User: The target is a (2Fe-2S)-binding protein from Archaea, and the binder is a nanobody.
Target: MAKVYIINDDKWVDVPDGENLGKLDGQSSILFACHEGVCGSCLSHIVEGKENLEEPSDYEKQMLEMMGASEDQRLLCITKIKGGEVKVKQ
Starting nanobody: QVQLVESGGGLVQAGGSLRLSCTASGRTSSITFMAWFRQAPGKEREFLATVFTIYGSTYYMDSVKGRFTISRDKGKNTVYLQMDSLKPEDTAVYYCTAYVRYEGPFGYWGQGTQVTVSS

Backbone model:
């Protein structure tokens, strides 16, 4: 089980290894809507453990660039966690 | 700071059309995309469509693809949502949003405009 610390909620959420972080929808205060990486709702800062995330796909990279995202931001709805621990803030 | 004002909502019969407008003011040069969402009573807010300032790229959810068109007036800070072939299930408050480069994970939101589609 991977673990995600939601800084906004001051809590940990368990997610299966290799799972899409869209799984956090309904389990935290992090906003999700489209689940397709196009609306920006799930855009979040990766505060710690970014090495535990799969690298962004070419699609995610293009979307992040078009959105003007900071280097530490990911679209969680299309981000997979490999395992271990990650801390995120929205 | 960015302020957003939606307009163009109203009552329309099924099969009809409406055009919503959203005008941004303030520090609009750093807006990287604008989008439309809607919220029907008792439901969660639903994303509909996005238009990006880079290349004018647009994306639509399947539920509205082919019926709704998002567009941007390059000479103005205005985004439109042309809604055609309206159905009663399109009844909702429609919200415009804008995201500003590097300002964090949340965008700016307008007050919303009511769209009511009668059968």
Everything said here about structure and binding is a likely but unverified prediction from a structural model, not a measurement. In the nanobody's CDR2, Thr50 uses its side chain to hydrogen-bond to the backbone of the target's Val38. Does the T50I variant bind more tightly or more loosely than the parent, meaning the best design so far?

Reply: Far more loosely, by prediction, so the parent stays as it is. (Numbering simply runs along each chain.) The model finds no placement of this variant it can trust, so there are no new contacts to read. A likely reason is polarity: isoleucine has no group that can make threonine's hydrogen bond.

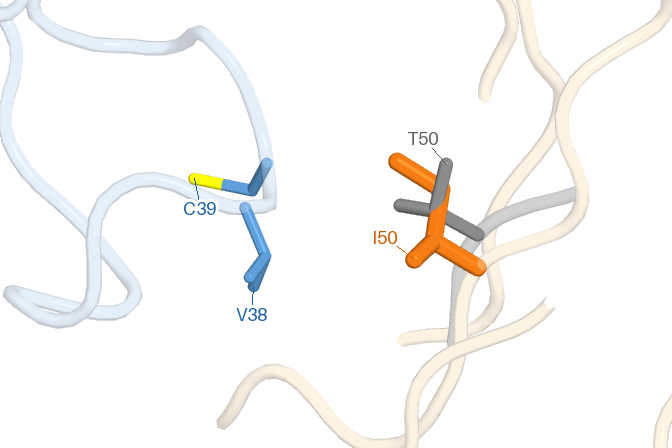
T50I in close-up, with the old side chain gray, the new one orange and the target's Val38 and Cys39 blue. Dashes in these pictures mark polar contacts in a single prediction; some don't hold up in repeat predictions, and the text doesn't count them.

User: Phe52, also in CDR2, lies against three target methionines, Met63, Met66 and Met67. After F52M, how well does this binder bind?

Reply: Probably much less well than before, and the substitution is dropped. Again the model gives no dependable pose, so the contacts can't say what fails. Methionine is still greasy but has no aromatic ring, which may be what this methionine-rich patch misses.

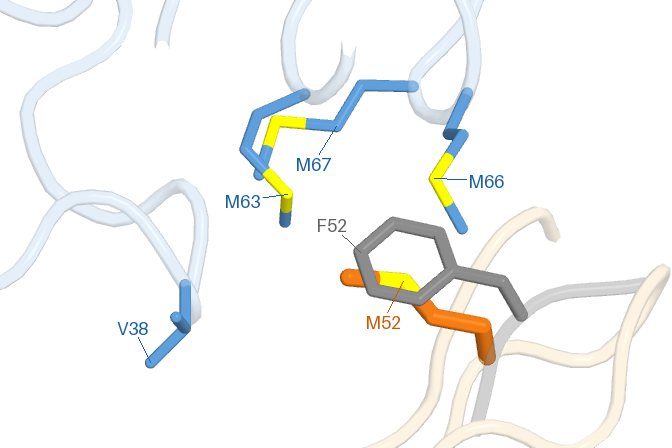
F52M in close-up, with the target's Val38, Met63, Met66 and Met67.

User: Gly104 sits in CDR3 and has no steady contact with the target. How does the G104N variant stack up against the parent on binding?

Reply: Roughly level with it, the model predicts, so the parent is kept. Asn104 now touches the target's Gln90, and small contacts appear nearby, from Phe37 to Ala33 and from Pro105 to Ser41. Tyr102, however, loses its backbone-to-backbone hydrogen bond with Gly68 and touches Ser70 instead. Gains and losses may simply cancel.

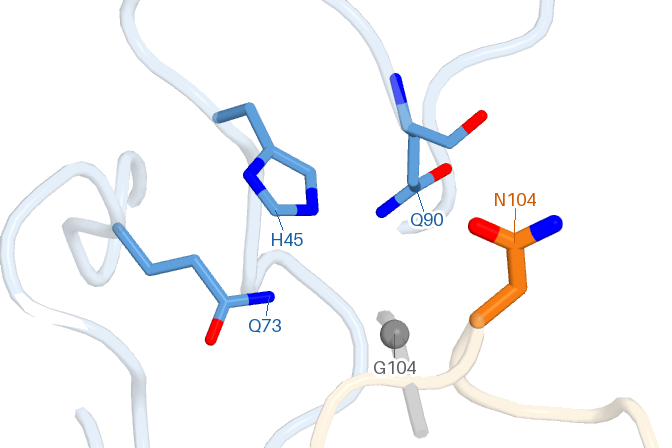
G104N in close-up, with the target's His45, Gln73 and Gln90.

User: Ile54 in CDR2 rests on the target's Met66. Is the I54Y variant predicted to bind more tightly or more loosely?

Reply: Neither; it is expected to bind about as well, and the parent does not change. Tyr54 still rests on Met66. Next to it, the binder's Tyr59 gains a hydrogen bond to the target's Glu36 but gives up its contact with Met63. Either side chain offers Met66 a nonpolar surface, which may be all this spot asks for.

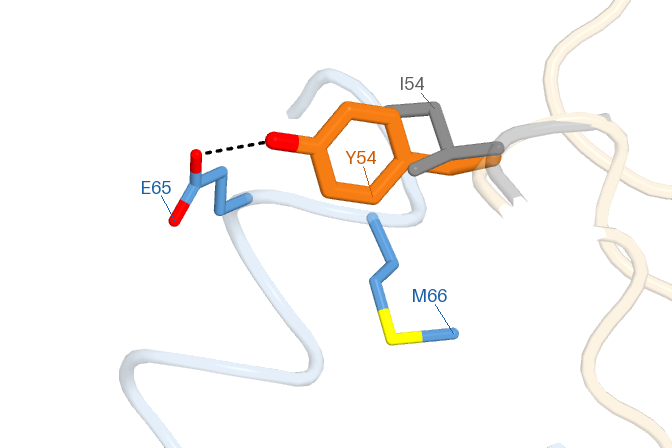
I54Y in close-up, with the target's Glu65 and Met66.

User: What about Tyr59 itself? It is at the end of CDR2, against the target's Val38 and Met63. After Y59T, how well does this binder bind?

Reply: Probably far less well than before, so Tyr59 stays. The model offers no reliable pose for the variant. Threonine keeps a hydroxyl but is much smaller and has no ring, so it probably covers too little of Val38 and Met63.

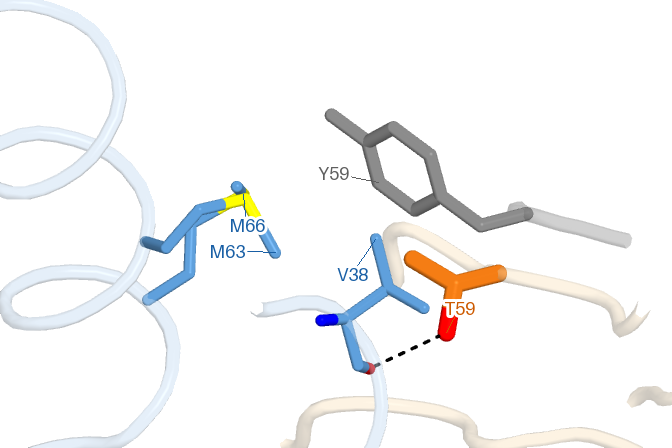
Y59T in close-up, with the target's Val38, Met63 and Met66.

User: Tyr99, in CDR3, makes no steady contact with the target in this parent. How does the Y99E variant compare on binding?

Reply: Well behind it, by prediction, and the substitution is not carried forward. There is no trustworthy pose, and the old residue had no contact to lose, so contacts don't explain the result. Charge may: the target has more acidic than basic residues, and glutamate adds another negative charge.

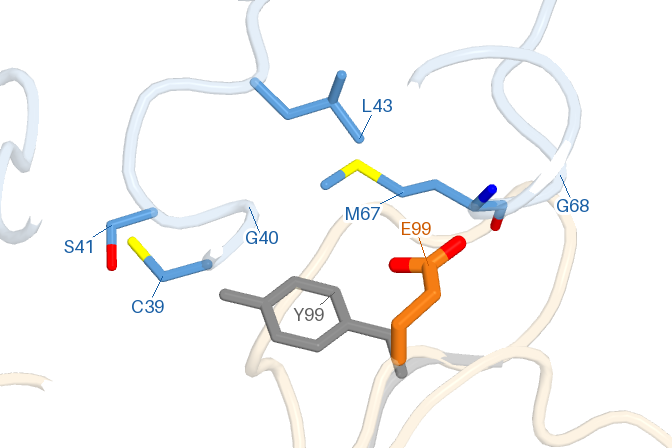
Y99E in close-up, the variant laid onto the earlier design's pose, with the target's Cys39, Gly40, Ser41, Leu43, Met67 and Gly68.

User: Back to Tyr59, still touching Val38 and Met63. Would the Y59E variant bind more tightly or more loosely than the parent?

Reply: More loosely, the model predicts, and the parent stands. Glu59 still touches Val38 but no longer reaches Met63, and in CDR3 Tyr102 loses its contacts with Gly68 and Ala69. A charged side chain is probably a poor partner for the nonpolar Val38 and Met63.

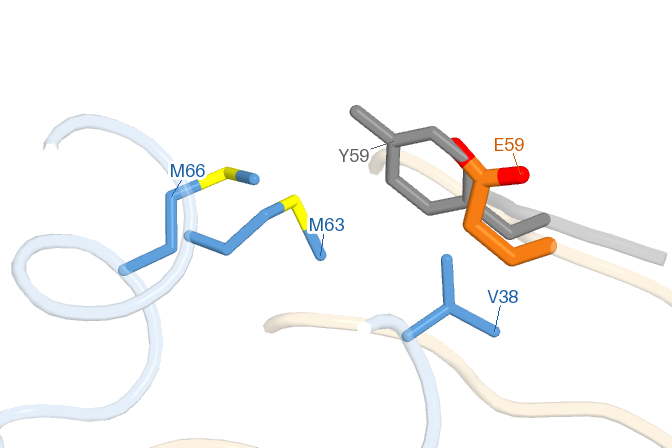
Y59E in close-up, with the target's Val38, Met63 and Met66.

User: Phe33 in CDR1 touches the target's Cys39 and Met67. After F33Q, how well does this binder bind?

Reply: Probably better than before, so Gln33 is carried into the new parent. Its side chain hydrogen-bonds to the backbone of Val38, and the framework residue Phe37 now touches Ala33 of the target. The likely benefit is polarity: glutamine can satisfy a backbone group that phenylalanine cannot.

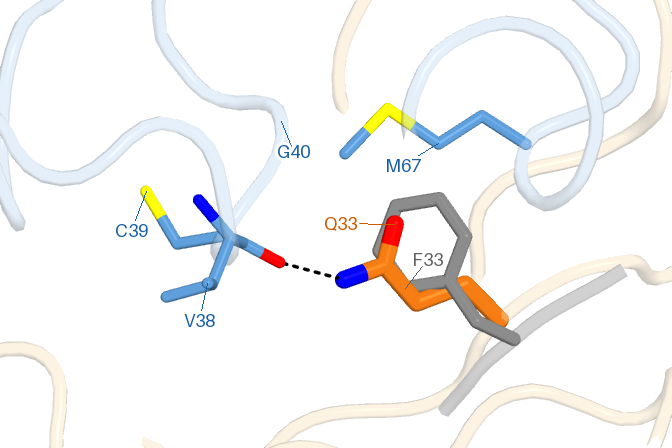
F33Q in close-up, with the target's Val38, Cys39, Gly40 and Met67.

User: With Gln33 in place, Phe106 in CDR3 lies against the target's Cys39, Gly40 and Ser41. How does the F106W variant stack up against this new parent?

Reply: Far behind it, by prediction, so Phe106 remains. Trp106 keeps Cys39 and Ser41 and even adds a hydrogen bond to Ser41. But Tyr99 shifts from Met67 to Gly40, and Tyr102 loses its contact and backbone hydrogen bond with Gly68. Tryptophan's extra bulk may be disturbing the rest of CDR3.

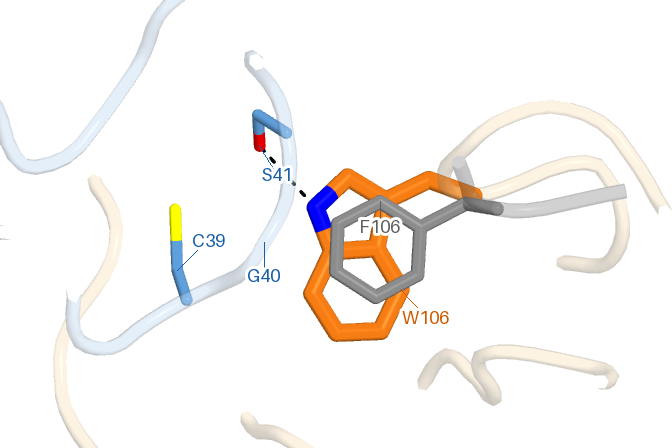
F106W in close-up, with the target's Cys39, Gly40 and Ser41.

User: Tyr59 again has Val38 and Met63 as its neighbors on the target. Is the Y59M variant tighter or looser than the parent?

Reply: Much looser, the model predicts, and Tyr59 is kept. Met59 touches the same two residues, so its own contacts don't explain the drop. Losses show up elsewhere: Phe37 leaves Ala33, Pro105 leaves Gln90 and Phe106 leaves Cys39. Why a change at position 59 goes with these is unclear.

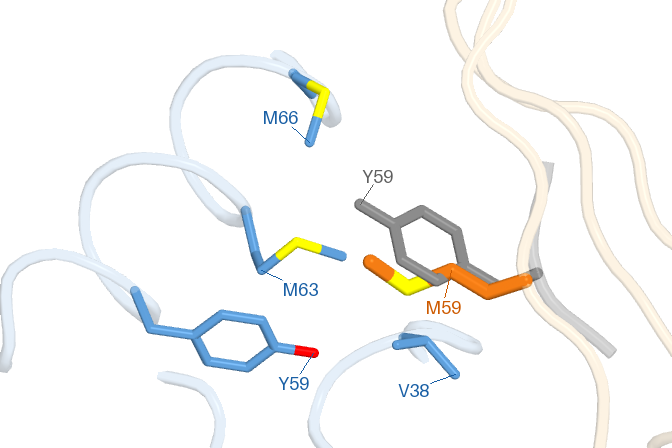
Y59M in close-up, with the target's Val38, Tyr59, Met63 and Met66.

User: In the parent with Gln33, Tyr99 does touch the target, at Leu43 and Met67. After Y99E, how well does this binder bind?

Reply: Probably far less well than before, so this substitution is again left out. Glu99 keeps Met67 but loses Leu43. Gln33 moves its hydrogen bond from the backbone of Val38 to that of Cys39, and Tyr102 loses its backbone bond with Gly68. As in the earlier background, a negative charge seems unwelcome here.

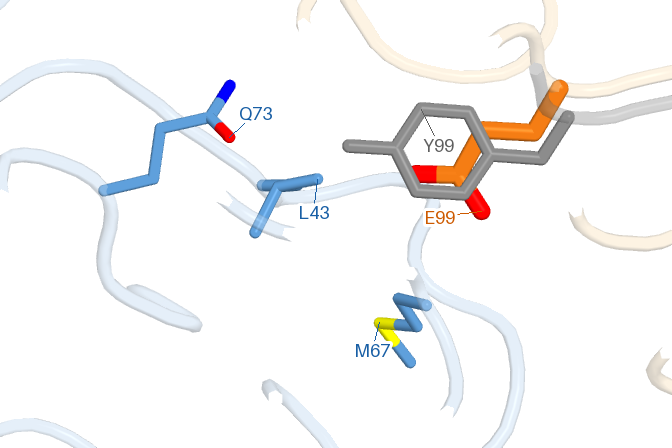
Y99E in the Gln33 background, with the target's Leu43, Met67 and Gln73.

User: And the opposite charge at the same position, where Tyr99 touches Leu43 and Met67? How does the Y99R variant compare with the parent?

Reply: Ahead of it, by prediction, so the parent now carries F33Q + Y99R. Arg99 hydrogen-bonds through its side chain to the backbone of Cys39 and Gly40, and also touches Gly40 and Met67. Phe106 gives up Gly40. A long, positively charged side chain plausibly suits both the exposed backbone and a target rich in acidic residues.

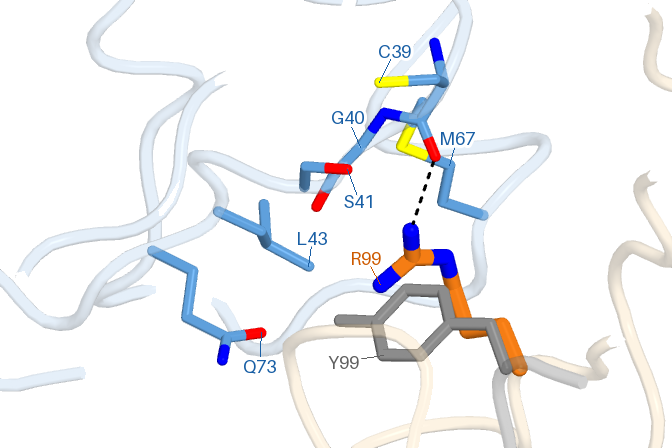
Y99R in close-up, with the target's Cys39, Gly40, Ser41, Leu43, Met67 and Gln73.

User: Nearby in CDR3, Arg101 touches the target's Gly68. Does the R101K variant bind more tightly or more loosely?

Reply: Neither; it is predicted to bind about as well, and Arg101 stays. Lys101 touches Gly68 just as arginine did. Both are long and positively charged, which probably explains why the exchange matters so little.

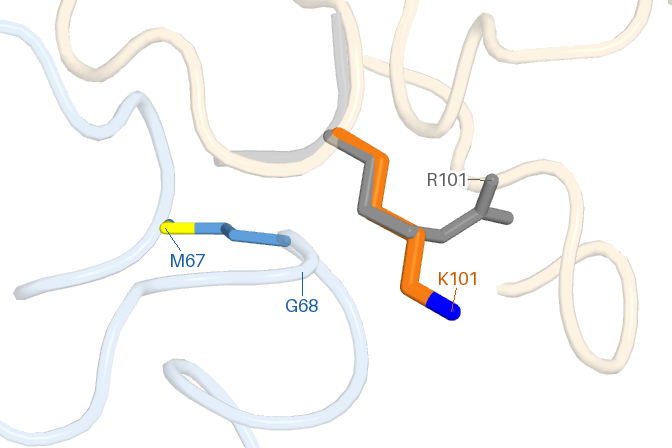
R101K in close-up, with the target's Met67 and Gly68.

User: Arg99 now bonds to the backbone of Cys39 and Gly40 and touches Gly40 and Met67. After R99F, how well does this binder bind?

Reply: Probably less well than before, so Arg99 is kept. Phe99 turns to Leu43 and Met67, the same pair Tyr99 touched, and both backbone hydrogen bonds are gone. Nonpolar contact alone apparently doesn't make up for the lost charge and hydrogen bonding.

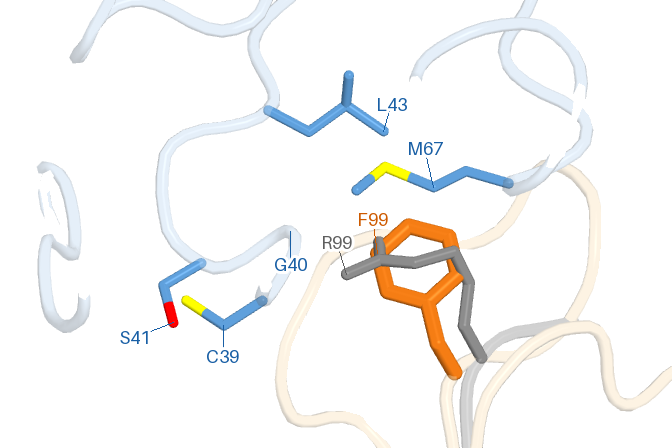
R99F in close-up, with the target's Cys39, Gly40, Ser41, Leu43 and Met67.

User: In this parent, Phe106 touches only Cys39 of the target. How does the F106I variant stack up on binding?

Reply: Ahead of the parent, the model predicts, so Ile106 joins Gln33 and Arg99. It touches Gln90 instead of Cys39, which Phe37 now covers. The backbone of Glu103 gains a hydrogen bond to Gln73, and Pro105 reaches Leu43. In exchange, Arg99 loses its bond to Cys39, and Arg101 its contact with Gly68. The smaller side chain may let CDR3 settle better, in keeping with the poor showing of bulky tryptophan here.

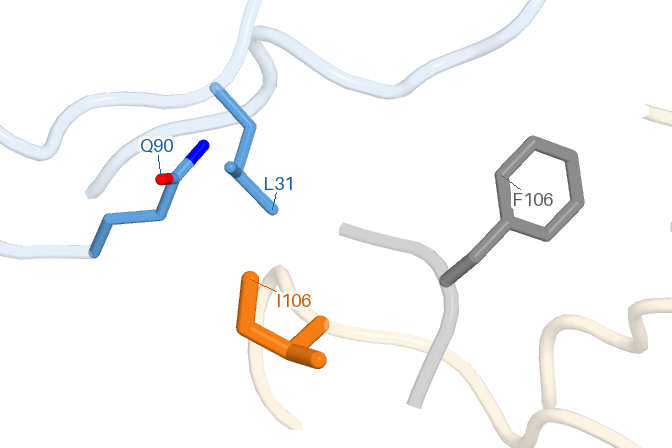
F106I in close-up, the old binder laid onto the new pose, with the target's Leu31 and Gln90.

User: Tyr59 still touches Val38 and Met63. Would a larger aromatic ring there, in the Y59W variant, make binding tighter or looser?

Reply: Looser, by prediction, and tyrosine stays. Trp59 keeps Val38 but loses Met63. Phe37 also leaves Cys39, and Pro105 leaves Ser44 and His45. Tryptophan is aromatic too, so a ring is not enough by itself; its greater size may fit poorly.

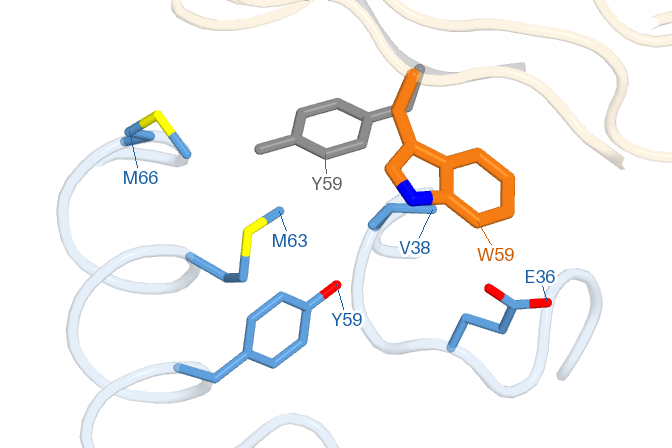
Y59W in close-up, with the target's Glu36, Val38, Tyr59, Met63 and Met66.

User: Phe52 now lies against the target's Met66 and Met67. After F52L, how well does this binder bind?

Reply: Probably less well than before, so phenylalanine is retained. Leu52 touches Met63 and Met66 but not Met67. Arg99 trades its bond and contact at Gly40 for a bond to the backbone of Met67 and a contact with Leu43, while Phe37 leaves Cys39. Leucine, like methionine, is nonpolar but has no ring, which again hints that aromaticity matters here.

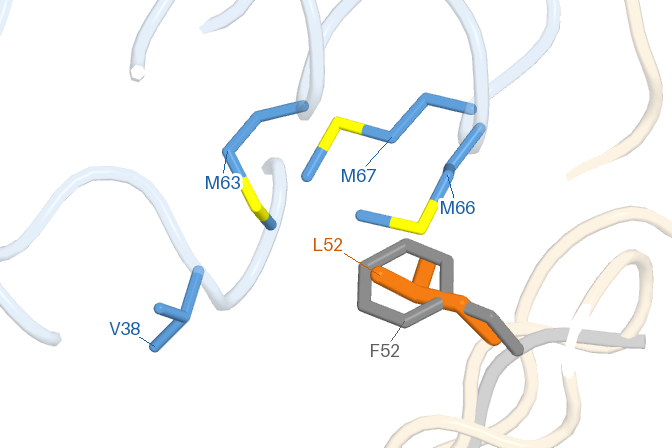
F52L in close-up, with the target's Val38, Met63, Met66 and Met67.

User: Which design is the best overall?

Reply: The starting nanobody with F33Q + Y99R + F106I, which is predicted to bind far better than the start. The model is confident of its pose.
Final nanobody: QVQLVESGGGLVQAGGSLRLSCTASGRTSSITQMAWFRQAPGKEREFLATVFTIYGSTYYMDSVKGRFTISRDKGKNTVYLQMDSLKPEDTAVYYCTARVRYEGPIGYWGQGTQVTVSS

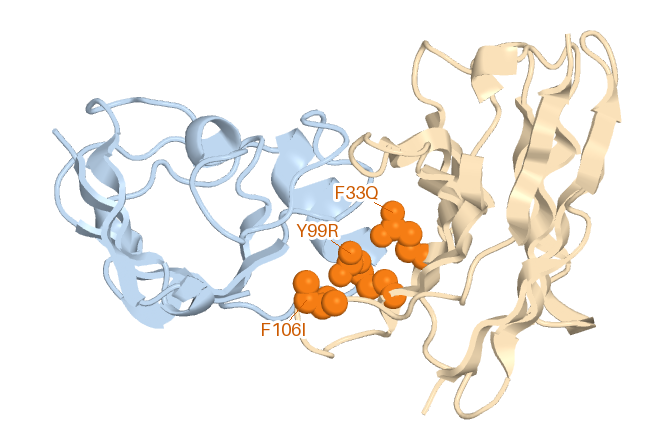
The whole final complex, target pale blue and binder pale orange, with the side chains at positions 33, 99 and 106 as orange spheres.

User: So what does this target want from a binder?

Reply: The predictions favor a nonpolar CDR2 surface over the target's methionines, flanked by side chains that bond to its exposed backbone. At 52, keep phenylalanine, since both ringless replacements fall behind. At 59, keep tyrosine: threonine, glutamate, methionine and tryptophan all lose ground, though contacts don't fully say why. Position 54 is more forgiving, with isoleucine and tyrosine about equal on Met66.

For the backbone around Val38 to Gly40, the predictions favor threonine at 50, glutamine at 33 and arginine at 99. Avoid glutamate at 99, which does badly in two backgrounds; tyrosine and phenylalanine there also trail arginine. At 101, either arginine or lysine serves beside Gly68.

At 106, a modest nonpolar side chain is favored: isoleucine is ahead of phenylalanine, and tryptophan is far behind. Asparagine in place of Gly104 brings nothing clear. Thr32, Phe47, Tyr102 and Pro105 also touch the target in the final model, but no substitution tests them, so keeping them is the cautious choice rather than a demonstrated need.